A leucine on a helix of the target, a DUF3168 domain-containing protein from Chryseobacterium, sat among aromatic and basic side chains of the starting nanobody. All structures and changes in binding described here were computed from predicted interfaces, not measured.

Target sequence: MSLTEKFDRKRAAQAGQQDGDSAKDYPKGGTIRYVSFVMLDGKREFFCYADLVRCEFNPEKNEIVLTFRGVASVSLKGQNLLLLYEQFQNQIPRQVICADKRYKDLNSENESFVFEIIIYAI

Starting nanobody: QVKLEESGGGSVQAGGSLRLSCAASGHISSNDKVGWFRQVPGKEREGVARIRAGNGDTWYADSVRDRFTISQDNAKNTVYLQMNSLKLEDTAIYYCTLFIYPKNTVGILKLVWGQGTQVTVSS

This is the structural model for those sequences.
Amino acid sequence: MSLTEKFDRKRAAQAGQQDGDSAKDYPKGGTIRYVSFVMLDGKREFFCYADLVRCEFNPEKNEIVLTFRGVASVSLKGQNLLLLYEQFQNQIPRQVICADKRYKDLNSENESFVFEIIIYAI
Amino acid sequence: QVKLEESGGGSVQAGGSLRLSCAASGHISSNDKVGWFRQVPGKEREGVARIRAGNGDTWYADSVRDRFTISQDNAKNTVYLQMNSLKLEDTAIYYCTLFIYPKNTVGILKLVWGQGTQVTVSS
Repeated sequence: MSLTEKFDRKRAAQAGQQDGDSAKDYPKGGTIRYVSFVMLDGKREFFCYADLVRCEFNPEKNEIVLTFRGVASVSLKGQNLLLLYEQFQNQIPRQVICADKRYKDLNSENESFVFEIIIYAI
Repeated sequence: QVKLEESGGGSVQAGGSLRLSCAASGHISSNDKVGWFRQVPGKEREGVARIRAGNGDTWYADSVRDRFTISQDNAKNTVYLQMNSLKLEDTAIYYCTLFIYPKNTVGILKLVWGQGTQVTVSS
């Protein structure tokens, strides 16, 4: 049994003792309505997906720019951001956490990494 | 809260081998990674190797590639760093590190550090 299978089994047992309103997963019936951005210093802001009207990926700059209508633009710089762009298209991320660049090499090619988040309020 | 306990450090002659162990107490999800950092006094910590718990995917720093091997033993809830062909410059404090990646989150939610174990390589 892998470490993952062992830990997933324990996690499932704990979820069985939690009432349904505390379940950690949001399956098909639980739509994520907000996305949170967490800065390097721990500051956080969240926005409604209903206001997300544009997501741009610029591969030359390794940058995603999100436009939340009437509220803000959010710039994300990192690596492997095409994967994150596709996730935004499906409204999958609940949270995007900015991390120090020195940890970028610990991610695989199949994972997006974000080392800069800038929010431009309107 | 997961706790990490390192062991297996010590002194060895250049060219020798050591095996570091990192025993985890608590839940580690398939998306999480366990790895090793090292620190020489007066310098920044640097990443050495890490393994993703769910699929065993590994990464190594260039300075240790082909000499060090990271592996996991699910029965013991333990991650190992096999260190071969040790050099003087491998002398450092080695820290086991857990990187927590929750679902529907891009980025690392939290780092958990062990207390560190000294590795000393002498000529």

Numbering runs sequentially along each chain, and residues are the nanobody's unless marked as the target's. That leucine, target Leu106, was met by Lys33, Phe37, Arg50, Trp59 and Phe99, while CDR3 residues 104 to 106 paired backbone to backbone with a target strand.

The mutant Tyr101→Thr/Thr105→His gave a large predicted loss against the start. In CDR3, His105 kept threonine's packing on target Gln95 and Ile97 and added a hydrogen bond to the glutamine, but Thr101 dropped tyrosine's bond to target Asn107. The nanobody shifted, breaking bonds from Lys33 and Asn104 to the target backbone, which may have outweighed the new one.

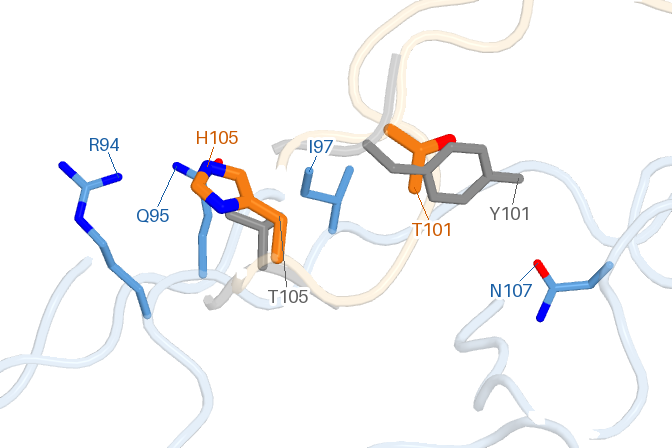
Tyr101→Thr/Thr105→His near target Gln95, Ile97 and Asn107, with old side chains gray, new ones orange and target residues blue. The close-ups each come from a single predicted structure, whose polar contacts are dashed; a bond that most other predictions lack is treated as absent in the text.

With Asn31→Arg/Ile108→Pro, predicted binding was improved, and this mutant became the current lead. Position 31 in CDR1 had no stable contact before or after, and Pro108 in CDR3 grazed target Ile97 and Ala99. In the adjusted pose, framework Glu44 gained a salt bridge to target Arg102, while Tyr101 lost its hydrogen bond. Proline may have stiffened the loop, though neither swap was tested alone.

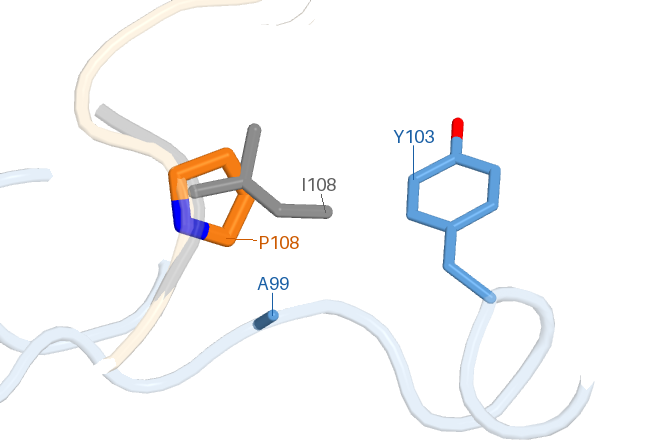
Ile108→Pro beside target Ala99 and Tyr103.

For Phe99→Leu/Leu109→Ile, predicted affinity was far lower. These CDR3 positions still rested against target Leu106 and Ile97, respectively, so the contacts did not explain the drop. Possibly a flat ring covered the target leucine better than a branched side chain.

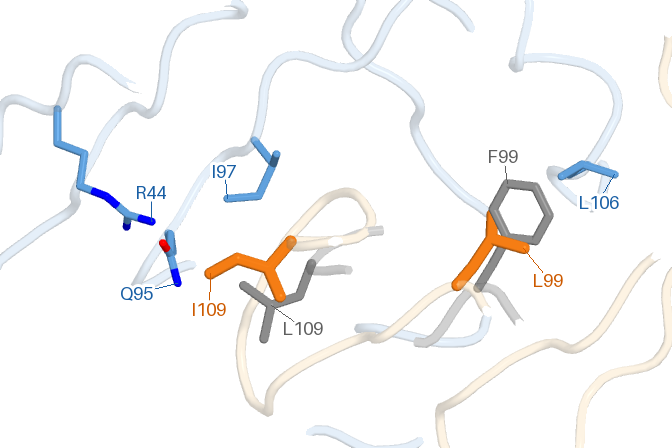
Phe99→Leu/Leu109→Ile with target Gln95, Ile97 and Leu106.

Arg52→Ile/Leu109→Ile reduced predicted binding. The CDR2 arginine's salt bridge to target Glu111 disappeared, while Ile109 stayed on target Ile97 and Phe99 reached target Tyr103. The loss could not be assigned to either swap alone.

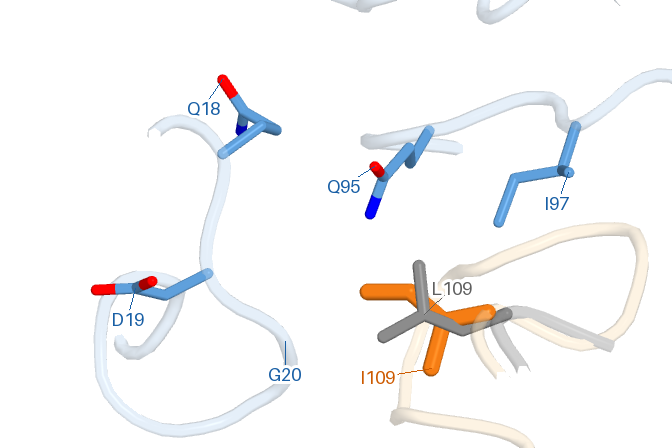
Leu109→Ile near target Gln95 and Ile97, with the old binder laid onto the new pose.

Thr105→Gln/Val106→Trp led to a large predicted loss, and the nanobody could not be placed reliably. Val106 had made backbone bonds to target Gln95 and Ile97, with its side chain against target Val96 and Ser112. Tryptophan was probably too bulky for that spot, although glutamine also removed a strand-favoring threonine.

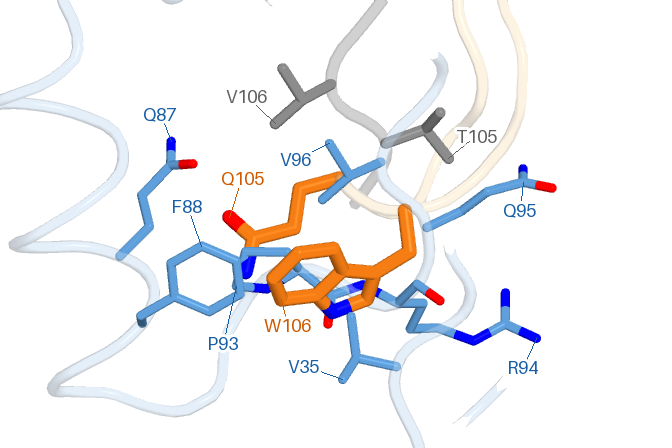
Thr105→Gln/Val106→Trp laid onto the earlier pose, near target Gln87, Gln95 and Val96.

For Lys33→Ala/Pro108→Leu, predicted affinity was lower. Alanine gave up the CDR1 lysine's salt bridge to target Glu111 and its hydrogen bonds to target Asn107 and the Leu106 backbone. Leu108 made only glancing contacts. Arg50 took over the salt bridge as the pose moved, but both it and Val106 lost earlier packing, suggesting an incomplete rescue.

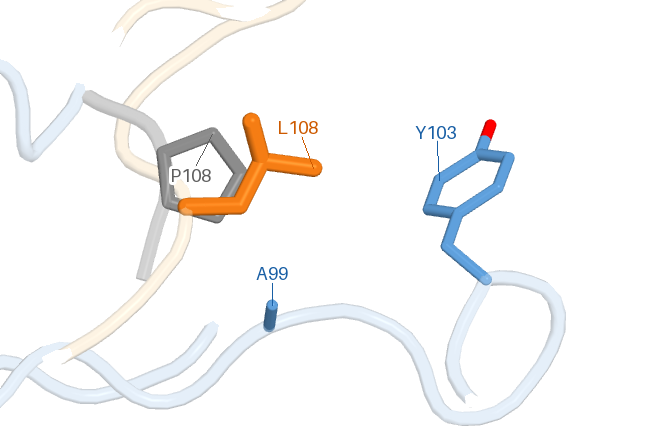
Pro108→Leu near target Ala99 and Tyr103, with the old binder laid onto the new pose.

Lys33→Arg/Asn104→Asp brought a predicted loss. Arginine kept the salt bridge and backbone bond but missed target Asn107, while Asp104 retained asparagine's contacts with target Arg94 and Gln95. Trp59 also slipped off target Leu106. Positive charge alone may not have replaced lysine's fit.

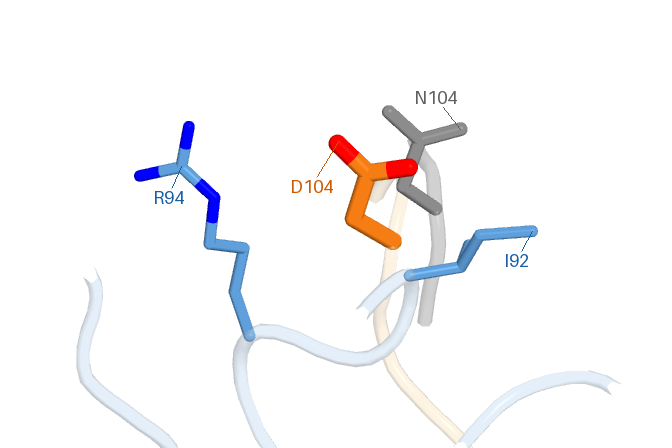
Asn104→Asp near target Ile92 and Arg94, with the old binder laid onto the new pose.

Arg50→Leu/Gly107→Asp greatly reduced predicted binding and yielded no dependable pose. Leucine could not supply the CDR2 arginine's hydrogen bond to the backbone of target Leu106. Aspartate, meanwhile, put a charge where the CDR3 glycine had brushed the hydrophobic target Ile97. Either could have been responsible.

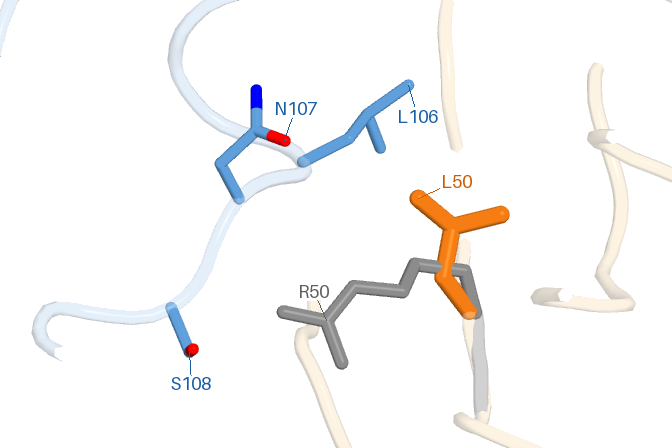
Arg50→Leu laid onto the earlier pose, beside target Leu106, Asn107 and Ser108.

Tyr101→Phe/Pro102→Glu produced a predicted gain and was carried forward as the current lead. Phe101 kept the ring but had no lasting contact, suggesting that tyrosine's hydroxyl was dispensable, and Glu102 only skimmed target Gln95, as proline had. The pose moved, bringing Phe99 onto target Tyr103 and parting Glu44 from target Arg102. The benefit may have come indirectly, through the shape of CDR3.

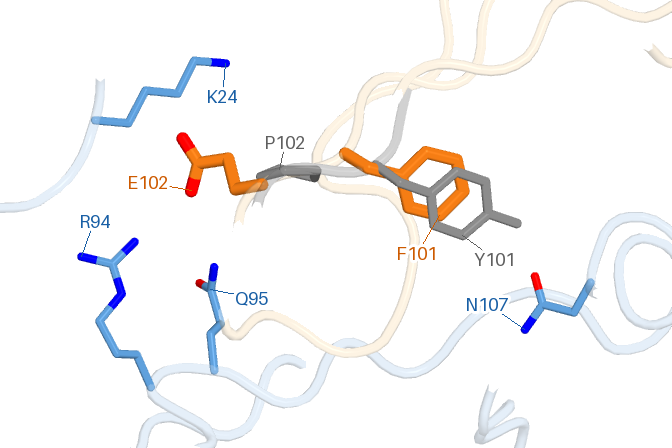
Tyr101→Phe/Pro102→Glu with target Arg94, Gln95 and Asn107.

Gly107→Ser/Leu111→Pro left predicted binding essentially unchanged and was not kept. The small serine hydrogen-bonded to the backbone of target Ile97 and Val114, and Pro111 in CDR3 still lay against target Tyr103. Losses elsewhere perhaps offset the new bonds, among them a salt bridge that Arg31 made to target Asp21 in the current lead.

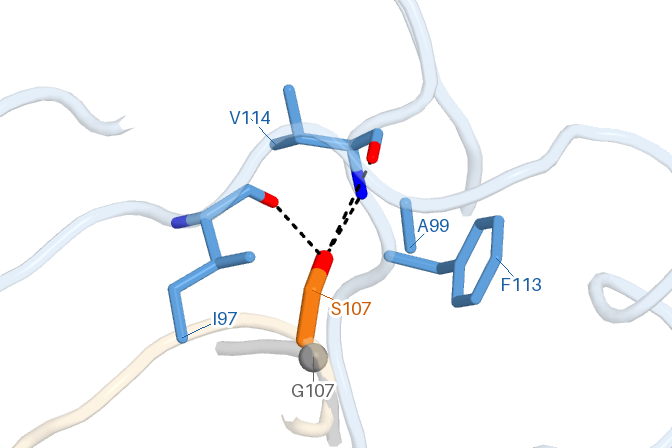
Gly107→Ser beside target Ile97 and Val114.

With Arg31→Tyr/Val106→Gly, predicted affinity was much lower, and the placement became uncertain. Tyrosine removed the charge that had paired with target Asp21. Glycine removed the side chain resting on target Val96 and Ser112, and its flexibility probably loosened the strand pairing too.

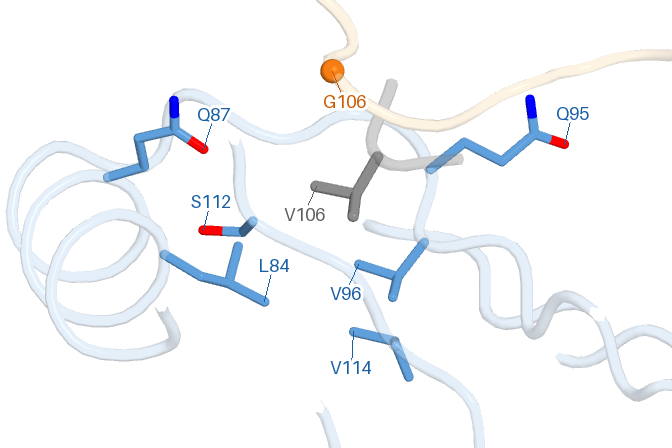
Val106→Gly laid onto the earlier pose, among target Leu84, Val96 and Ser112.

Gly107→Ile/Leu111→Trp caused a large predicted loss, with no trustworthy complex to inspect. Both swaps added bulk, one beside target Ile97 and the other against target Tyr103, so crowding was a plausible cause.

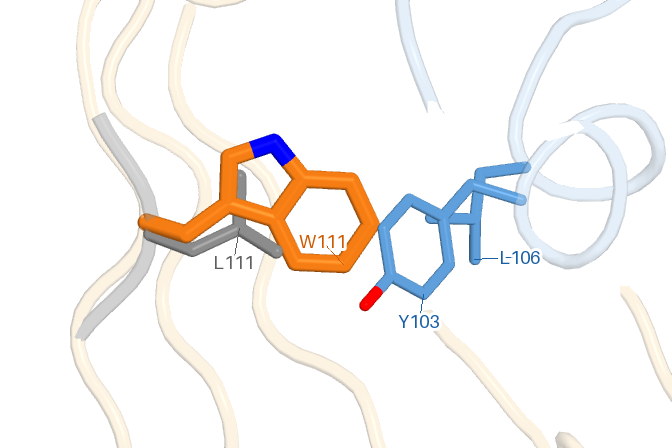
Leu111→Trp laid onto the earlier pose, near target Tyr103 and Leu106.

After Arg50→Thr/Phe99→Trp, predicted affinity was about the same, so the current lead stayed. Threonine lost arginine's backbone bond and scarcely reached target Leu106, while Trp99 covered target Tyr103 and Leu106 as phenylalanine had. The larger ring may have compensated for the shorter side chain at 50.

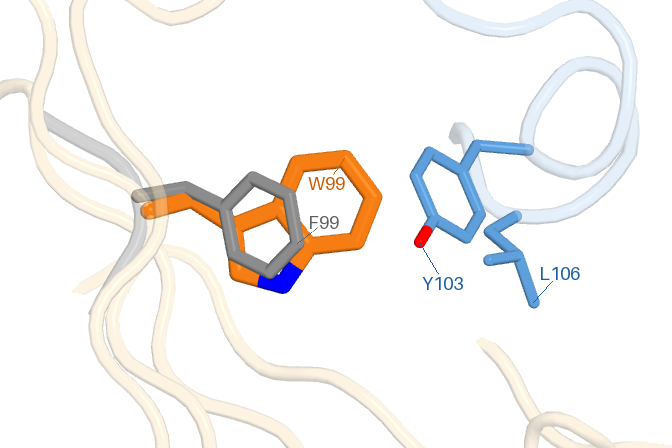
Phe99→Trp with target Tyr103 and Leu106.

Arg31→Asn/Thr105→Val made no clear difference to predicted binding and was not carried forward. Asn31 gave up the salt bridge to target Asp21. Valine, similar in shape to threonine, stayed on target Gln95 and Ile97 and also reached target Arg94, while Asn104 lost some packing and a backbone bond. That Arg31 could be spared here pointed to Val106→Gly as the likelier cause of the earlier predicted loss alongside Arg31→Tyr.

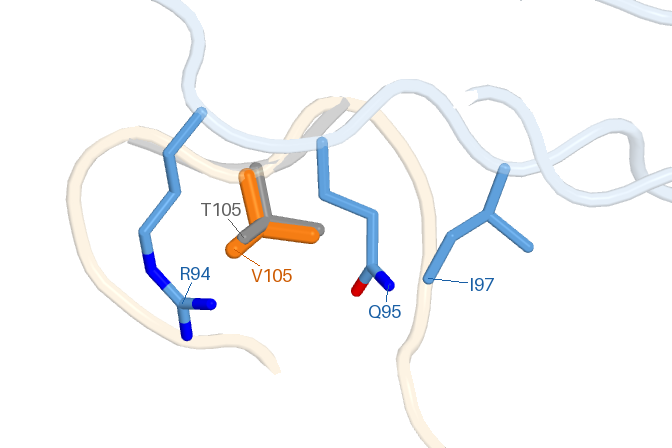
Thr105→Val with target Arg94, Gln95 and Ile97.

Lys33→Trp/Gly107→Trp sharply reduced predicted binding and left the pose unresolved. Tryptophan could not reproduce lysine's salt bridge to target Glu111, and a second large ring in place of glycine likely lacked room beside the target strand.

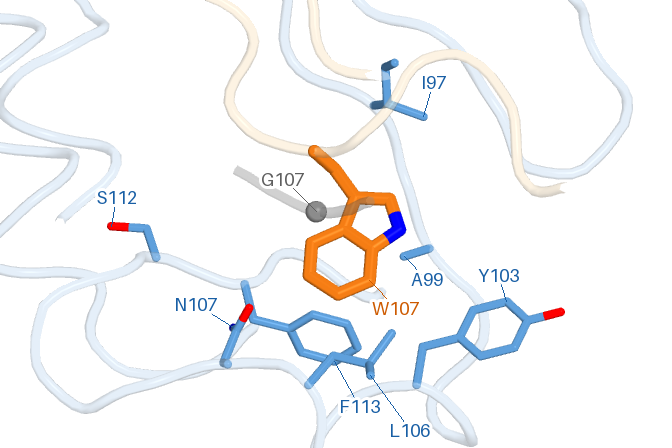
Gly107→Trp near target Ile97, Ala99, Tyr103 and Ser112.

The mutant Arg52→Ile/Leu111→Ile had higher predicted affinity and became the current lead. Ile52 traded the salt bridge to target Glu111 for a light touch on target Ser108, so that bridge was evidently expendable here. Ile111 stayed on target Tyr103, Arg50 gained a bond to the backbone of target Asn107, and Arg31 lost its salt bridge. Since Arg52→Ile had earlier been part of a predicted loss, its partner swap or the changed background probably made the difference.

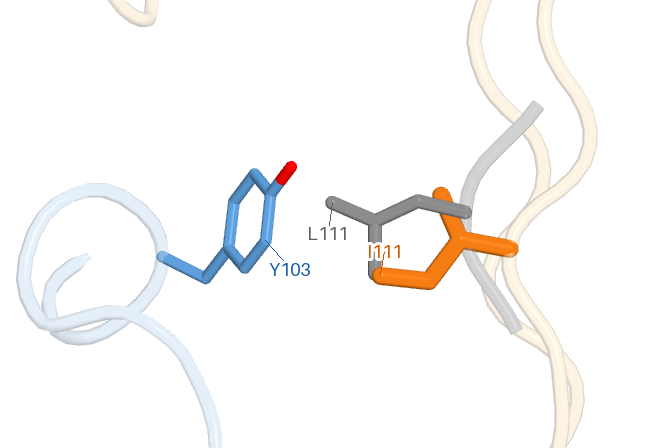
Leu111→Ile against target Tyr103.

With Trp59→Asp/Phe99→Met, predicted binding was reduced. Asp59 in CDR2 gave up tryptophan's packing on target Asp105, whose like charge may have repelled it. Met99 left target Tyr103 and only grazed target Leu106, again suggesting that position 99 needed a ring. As the pose moved, Lys33 and Arg50 both lost their hydrogen bonds to target Asn107.

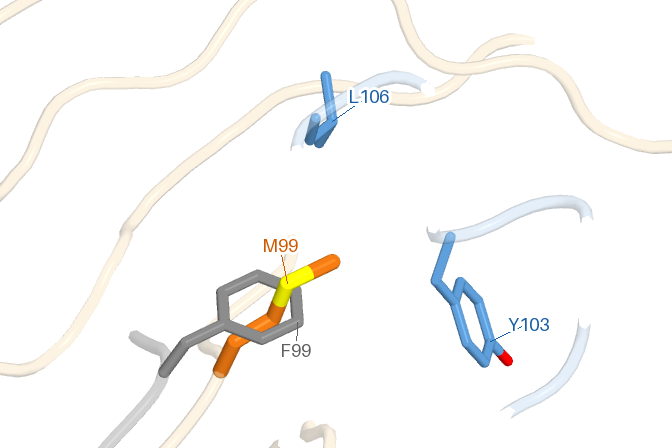
Phe99→Met with target Tyr103 and Leu106.

Thr105→Val/Leu109→Ile left predicted affinity roughly level, and the current lead was retained. Val105 again added packing on target Arg94, and Ile109 sat more closely on target Ile97. In the shifted pose, Glu102 formed a salt bridge to target Arg94 while Pro108 came off target Ala99, changes that may have balanced out.

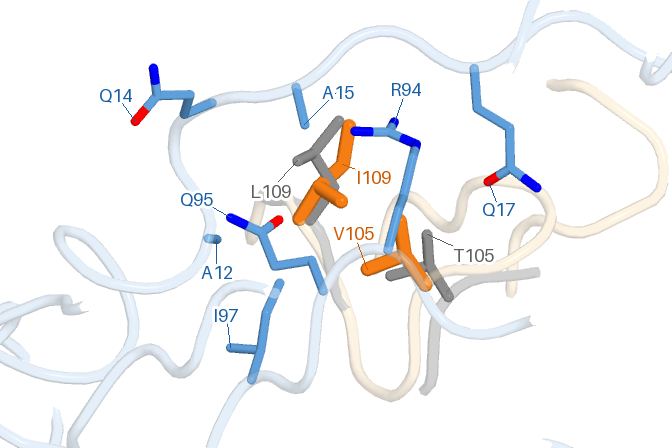
Thr105→Val/Leu109→Ile near target Arg94, Gln95 and Ile97, with the old binder laid onto the new pose.

The best design overall carried Asn31→Arg/Arg52→Ile/Tyr101→Phe/Pro102→Glu/Ile108→Pro/Leu111→Ile. Its predicted binding was greatly improved over the start, and its interface was modelled with confidence.

Final nanobody: QVKLEESGGGSVQAGGSLRLSCAASGHISSRDKVGWFRQVPGKEREGVARIIAGNGDTWYADSVRDRFTISQDNAKNTVYLQMNSLKLEDTAIYYCTLFIFEKNTVGPLKIVWGQGTQVTVSS

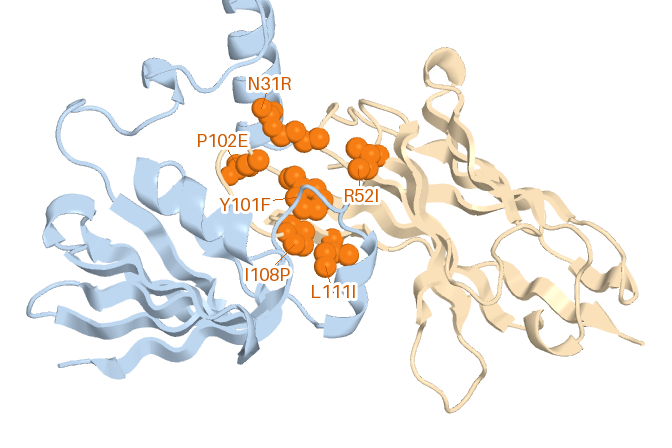
The whole final complex, with the target pale blue, the nanobody pale orange and the side chains that differ from the start as orange spheres.

The predictions favored a binder that held both the target's helix and its strand. At the helix, Phe37 and Phe99 covered target Tyr103 and Leu106, Ile111 and framework Trp113 added to the packing on that tyrosine, and Trp59 lay on target Asp105. An aromatic ring suited position 99 and a medium-sized aliphatic side chain suited 111. Lysine was preferred at 33, where it reached both target Asn107 and Glu111. Arg50 bonded to the neighboring target backbone, although threonine was tolerated there alongside Trp99.

Along the strand, the predictions favored backbone pairing through Asn104 and Val106, with threonine or valine at 105, valine at 106 against target Leu84 and Val96, and glycine or serine at 107. Every predicted gain came from mutants that left this stretch intact. With the caution that swaps always came in pairs, the changes to avoid were replacing Lys33, removing the rings at 59, 99 or 101, making 106 much larger or smaller, adding bulk or negative charge at 107, and putting a large ring at 111.